The surface covered by this antibody Fv is a largely hydrophobic patch on a C-type lectin domain-containing protein from Percomorphaceae. It is formed by the target's N-terminal helix and loops, a short strand and the C-terminal tail.

Target: MSLCLMLFPVCPAGWKMFSCTCYLFSTKTDSWENGRQDCRDRGAELVTIDTVEKQEFISKTIKADNWIGLNDREKEGTWKWIDGTPLTVGYWRTGEPNNNGPGGEEDCVQIRSGVNAKESWNDVHCDNSLPWICAKKPQYLHEF

Starting binder: VH: QVQLQQSGPELVRPGASVKMSCKASGYDITDAFMHWVKQRPGQALEWIGMIYPGEDFTTLNQKFRGKATLNVDKSSNTAYMQLSSLTSEDSAVYYCARQLGFDQYWGQGTTLTVSS VL: DIQMTQSPASLSASVGETVTITCRASENILGLLTWYQQKQGKSPQLLVYNAKNLAEGVPSRFSGSGSGTQFSLKINSLQPEDFGGYFCQHIGPPQMTFGGGTKLEVK

Nothing here is measured experimentally: all structures and binding effects are computational predictions. Binder residues carry H: or L: for the heavy or light chain, target residues have no prefix, and numbering is sequential along each chain. Each round modifies the template, meaning the best design so far.

Were the binder to take on H:Asp31Tyr, the predicted result would be essentially no change in binding. This CDR-H1 position trades a salt bridge with Lys16 for packing against the same lysine, so the charge pair appears dispensable. The template keeps its aspartate.

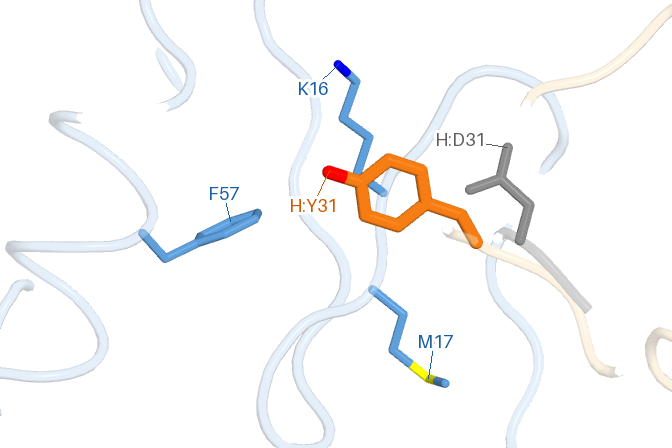
H:Asp31Tyr near target Lys16 and Met17, with the old side chain gray, the new one orange and the target blue. These views use one predicted model apiece and draw its polar contacts as dashes; some don't hold up in repeat predictions, and the text doesn't count them.

L:Ile91Met/Gly92Met/Pro93Leu, within CDR-L3, is predicted to favor binding. L:Met91 keeps Leu141 but releases Phe8, while L:Leu93 keeps Met6 and exchanges Leu7 for Phe8. Position L:92 has no stable contact before or after. L:Met96 also reaches Phe8, and L:Asn50 gains a hydrogen bond to the Leu141 backbone, though some packing is lost elsewhere. The loop may fit the hydrophobic patch better as a whole, and all three substitutions enter the template.

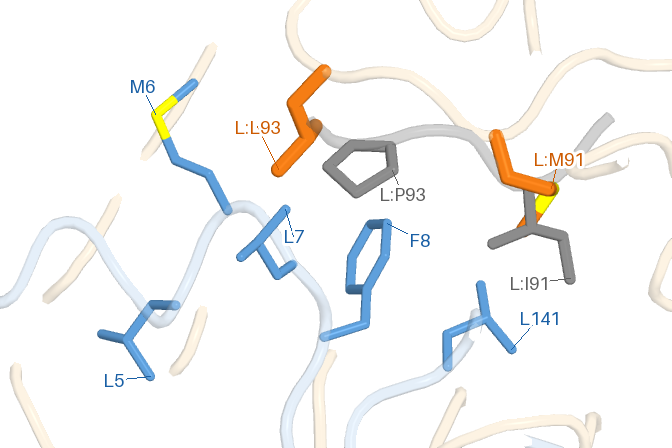
L:Pro93Leu and L:Ile91Met beside target Met6, Leu7, Phe8 and Leu141.

With H:Phe33Tyr/Tyr52Lys/Phe57Tyr, the binder is expected to hold the target far less firmly. In CDR-H1, H:Tyr33 stays on Phe8 but trades packing on Leu5 and Pro9 for a hydrogen bond to the Leu5 backbone. In CDR-H2, H:Tyr57 loses Met1, and H:Lys52 abandons both Leu5 and Met17. Replacing a ring with a charge beside these nonpolar residues is a plausible cause, though not an isolated one.

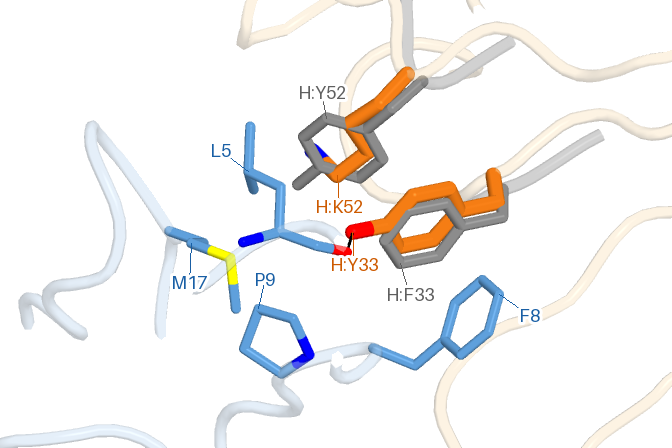
H:Phe33Tyr and H:Tyr52Lys near target Leu5, Phe8, Pro9 and Met17.

Were the template to acquire H:Glu55Val, the computed result would be a loss of binding. This CDR-H2 glutamate packs on Leu5 and hydrogen-bonds to the Ser19 backbone. Valine touches Leu5 and Met17, but its side chain cannot form that bond, and H:Tyr52 slips off Leu5. The added nonpolar contact apparently does not compensate.

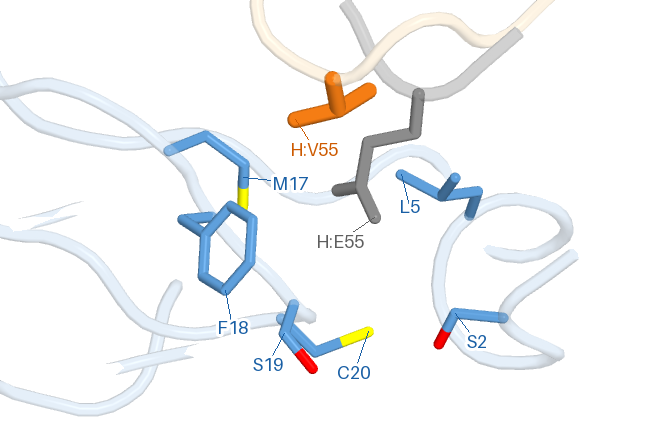
H:Glu55Val among target Leu5, Met17, Phe18 and Ser19.

H:Leu100Tyr, in CDR-H3, favors binding in the prediction. Leucine touches only Val10, whereas tyrosine also packs on Met17 and hydrogen-bonds to the Cys11 backbone. A long ring with a polar tip seems well suited to a site where nonpolar side chains flank accessible backbone. H:Met50 also gains contact with Phe8, and the tyrosine joins the template.

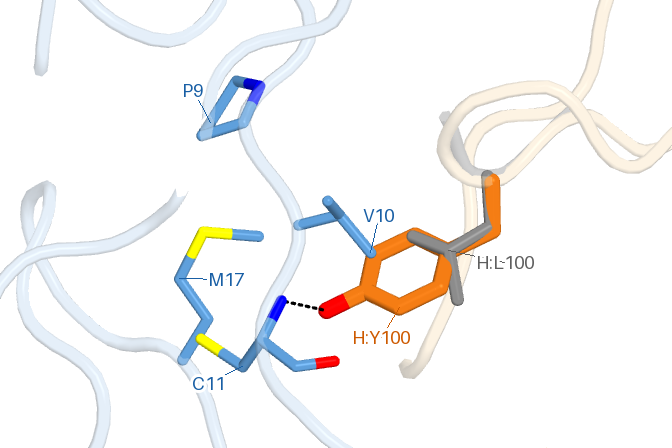
H:Leu100Tyr beside target Val10, Cys11 and Met17.

With H:Met50Tyr/Phe57Tyr and L:Met96Trp, the modelled hold on the target is much weaker. H:Tyr50 keeps Phe8 and adds a bond to the Leu5 backbone, and H:Tyr57 retains Met1 and Leu5. L:Trp96, however, only grazes Phe8. H:Tyr100 loses Met17, and light-chain hydrogen bonds to the tail disappear. Larger rings around Phe8 may push the partners out of register.

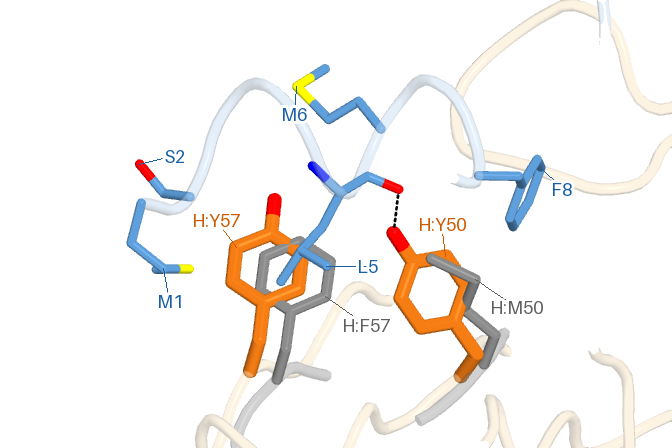
H:Phe57Tyr and H:Met50Tyr near target Met1, Leu5 and Phe8.

Were the binder to adopt H:Phe33Tyr and L:Gln95Pro/Met96Ala, the expected result would be improved binding. H:Tyr33 again bonds to the Leu5 backbone and stays on Phe8, giving up Pro9. In CDR-L3, position L:95 has no stable contact either way, and L:Ala96 withdraws from Phe8. L:Met91 returns to Phe8, L:Leu93 shifts from it to Leu7, and H:Phe102 regains Leu141. The small alanine may let its neighbors settle, but the credit is shared, and all three substitutions are carried forward. H:Phe33Tyr has now appeared with opposite outcomes, a caution against judging a substitution by its group.

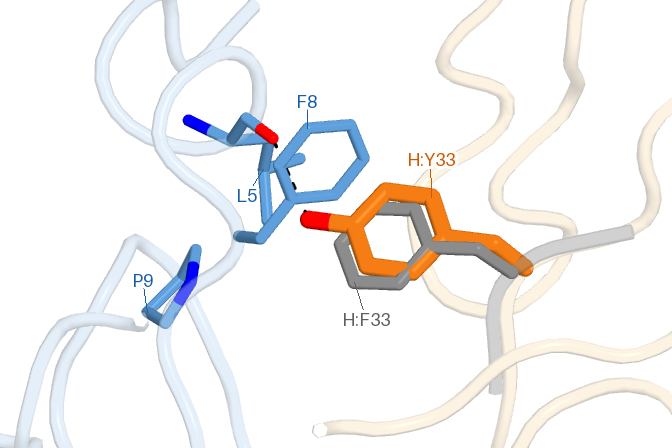
H:Phe33Tyr beside target Leu5, Phe8 and Pro9.

H:Tyr33Leu/Met50Trp with L:Leu32Arg is predicted to disfavor binding strongly. In the template, both heavy-chain residues rest on Phe8, and L:Leu32 of CDR-L1 lies against Leu141 and His142. The variant cannot be placed reliably on the target, so there are no new contacts to explain the loss.

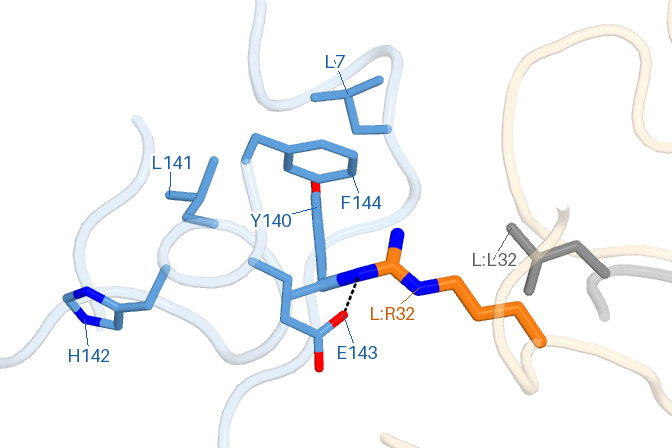
L:Leu32Arg near target Leu7, Leu141 and His142.

With H:Tyr100Arg/Phe102Ile and L:Pro94Ile, the binder is computed to hold the target less firmly. H:Arg100 preserves Val10 and the Cys11 bond but misses Met17. Farther along CDR-H3, H:Ile102 keeps Phe144 but loses Leu141, as does L:Leu32. L:Ile94 touches Met6 just as proline does. Thinner hydrophobic packing is a likely explanation.

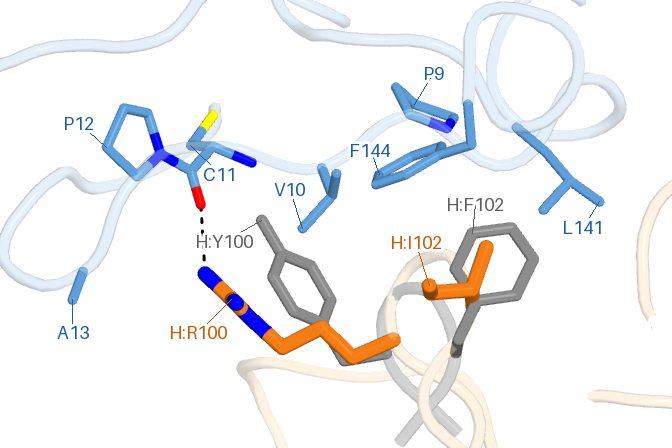
H:Tyr100Arg and H:Phe102Ile near target Val10, Cys11, Leu141 and Phe144.

Were H:Tyr33Lys/Phe57Leu and L:Leu32Ile introduced, the predicted result would be a large loss of binding. The original residues engage Leu5 and Phe8, the N-terminus through Met6, and the tail, respectively. No dependable binding arrangement emerges for the variant. Lysine beside Phe8 is chemically unpromising, but the cause remains uncertain.

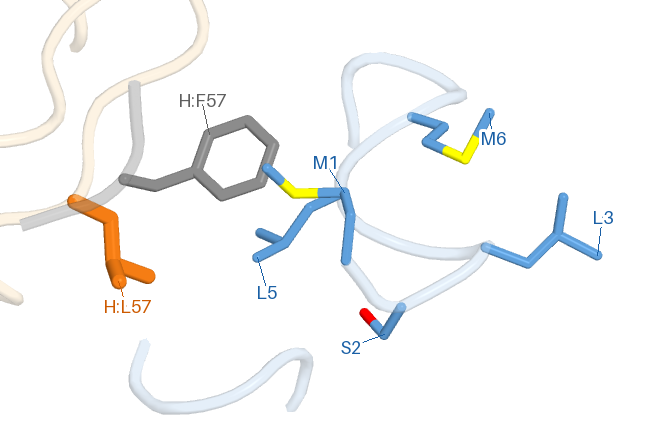
H:Phe57Leu near target Met1, Leu5 and Met6.

H:Tyr100Val together with L:Leu30Ser/Asn50Phe disfavors modelled binding. Valine, probably too short, keeps none of the tyrosine's contacts. L:Ser30 in CDR-L1 merely brushes His142, like the leucine before it. In CDR-L2, L:Phe50 packs on Phe144 in place of a hydrogen bond to its backbone. The vacated site at H:100 is the most conspicuous loss.

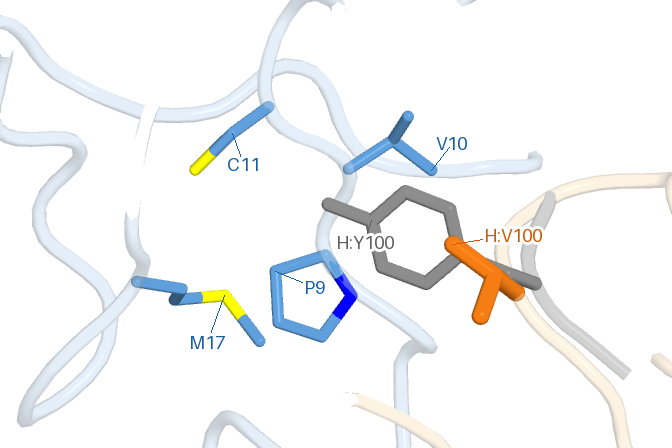
H:Tyr100Val near target Val10, Cys11 and Met17.

With H:Glu55Tyr alone, the predicted hold is far weaker. Tyrosine keeps Leu5 and Phe18, adds packing on Ser2 and Ser19, and still hydrogen-bonds to Ser19. Yet the bond to that residue's backbone is gone, and H:His35 loses Phe8. The ring may be too bulky here, and a broader contact is not necessarily a better one.

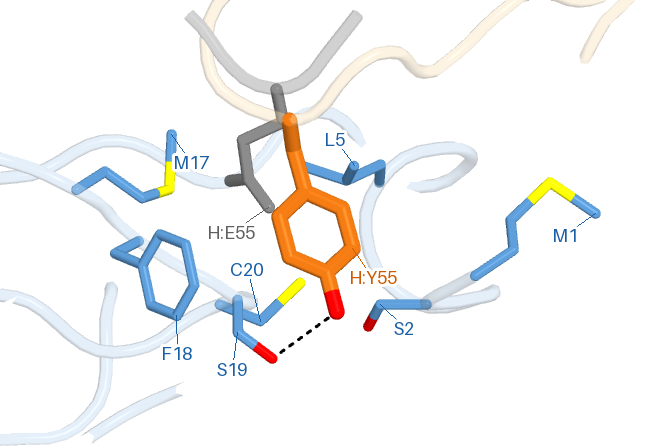
H:Glu55Tyr among target Ser2, Leu5, Phe18 and Ser19.

Were the binder to carry H:Glu55Lys and L:Leu30His/Leu32Ser, the expected result would be a steep loss of binding. H:Lys55 reverses the charge and retains only Leu5. L:His30 now packs on His142, but L:Ser32 scarcely reaches Leu141 or His142, and L:Leu93 leaves Met6 and Leu7. Both ends of the interface appear to loosen.

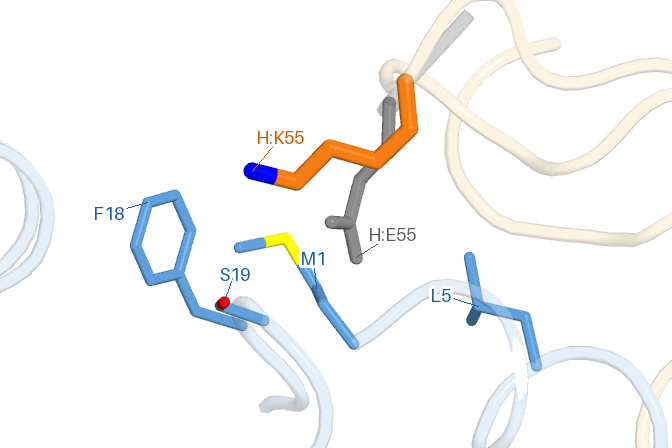
H:Glu55Lys near target Leu5, Phe18 and Ser19, with the old binder overlaid on the new pose.

H:Tyr33Phe/Tyr100Met with L:Leu32Trp strongly disfavors binding in the calculation. H:Phe33 recovers packing on Leu5 and Pro9 but loses its backbone bond, and H:Met100 retains only Val10. L:Trp32 adds Leu7 to its tail contacts, while L:Leu93 loses Leu7. The extra packing seemingly cannot replace what the tyrosines supply.

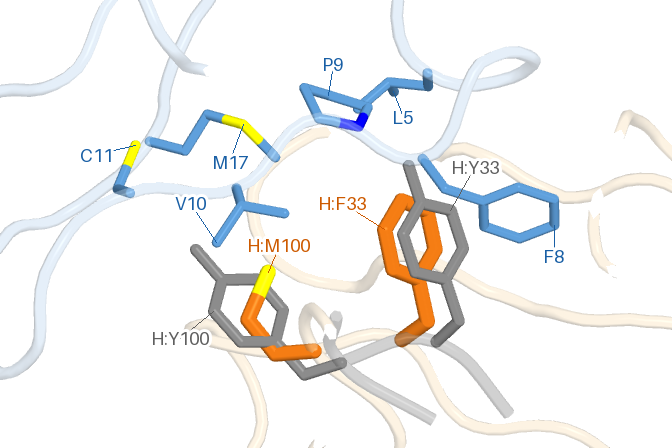
H:Tyr100Met and H:Tyr33Phe near target Leu5, Phe8, Val10, Cys11 and Met17.

With H:Glu55Asn/Tyr100Lys and L:Asn50Trp, the binder is predicted to hold the target much less firmly. H:Asn55 reproduces the glutamate's contacts, including the Ser19 backbone bond. H:Lys100 makes no lasting contact, and L:Trp50 trades the Phe144 backbone bond for packing. Those two changes are the likelier culprits, although losing the charge at H:55 may also matter.

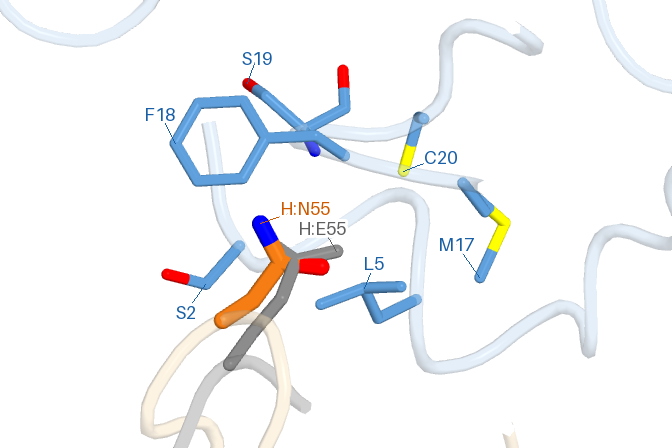
H:Glu55Asn beside target Leu5, Phe18 and Ser19.

The best design overall is the template from round seven, predicted to bind far better than the start through a confidently modelled interface. It carries H:Phe33Tyr/Leu100Tyr and L:Ile91Met/Gly92Met/Pro93Leu/Gln95Pro/Met96Ala.

Final binder: VH: QVQLQQSGPELVRPGASVKMSCKASGYDITDAYMHWVKQRPGQALEWIGMIYPGEDFTTLNQKFRGKATLNVDKSSNTAYMQLSSLTSEDSAVYYCARQYGFDQYWGQGTTLTVSS VL: DIQMTQSPASLSASVGETVTITCRASENILGLLTWYQQKQGKSPQLLVYNAKNLAEGVPSRFSGSGSGTQFSLKINSLQPEDFGGYFCQHMMLPPATFGGGTKLEVK

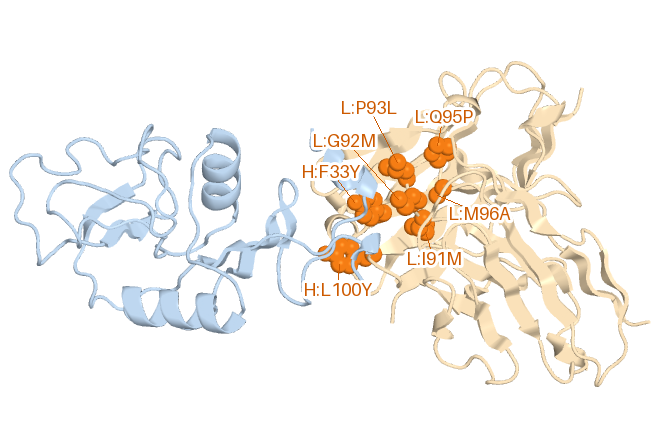
The final complex, with the target pale blue, the binder pale orange and side chains that differ from the start as orange spheres.

For this target, the predictions favor hydrophobic packing combined with hydrogen bonds to the target backbone. The clearest preferences, each tested by single substitution, are tyrosine at H:100, spanning Val10, Cys11 and Met17, and glutamate at H:55, reaching the Ser19 backbone.

Grouped substitutions support the rest less directly. Phe8 is enclosed by H:Tyr33, H:His35, H:Met50, H:Gln99 and L:Met91, with a small residue at L:96. The N-terminal helix is covered by aromatic H:Tyr52 and H:Phe57 and nonpolar L:Leu93 and L:Pro94. The tail is held by H:Phe102, L:Leu32 and the polar L:Asn50.

The predictions argue against positive charges on this patch, extra bulk at H:55 or at H:50 and L:96, and exchanging backbone hydrogen bonds for packing alone.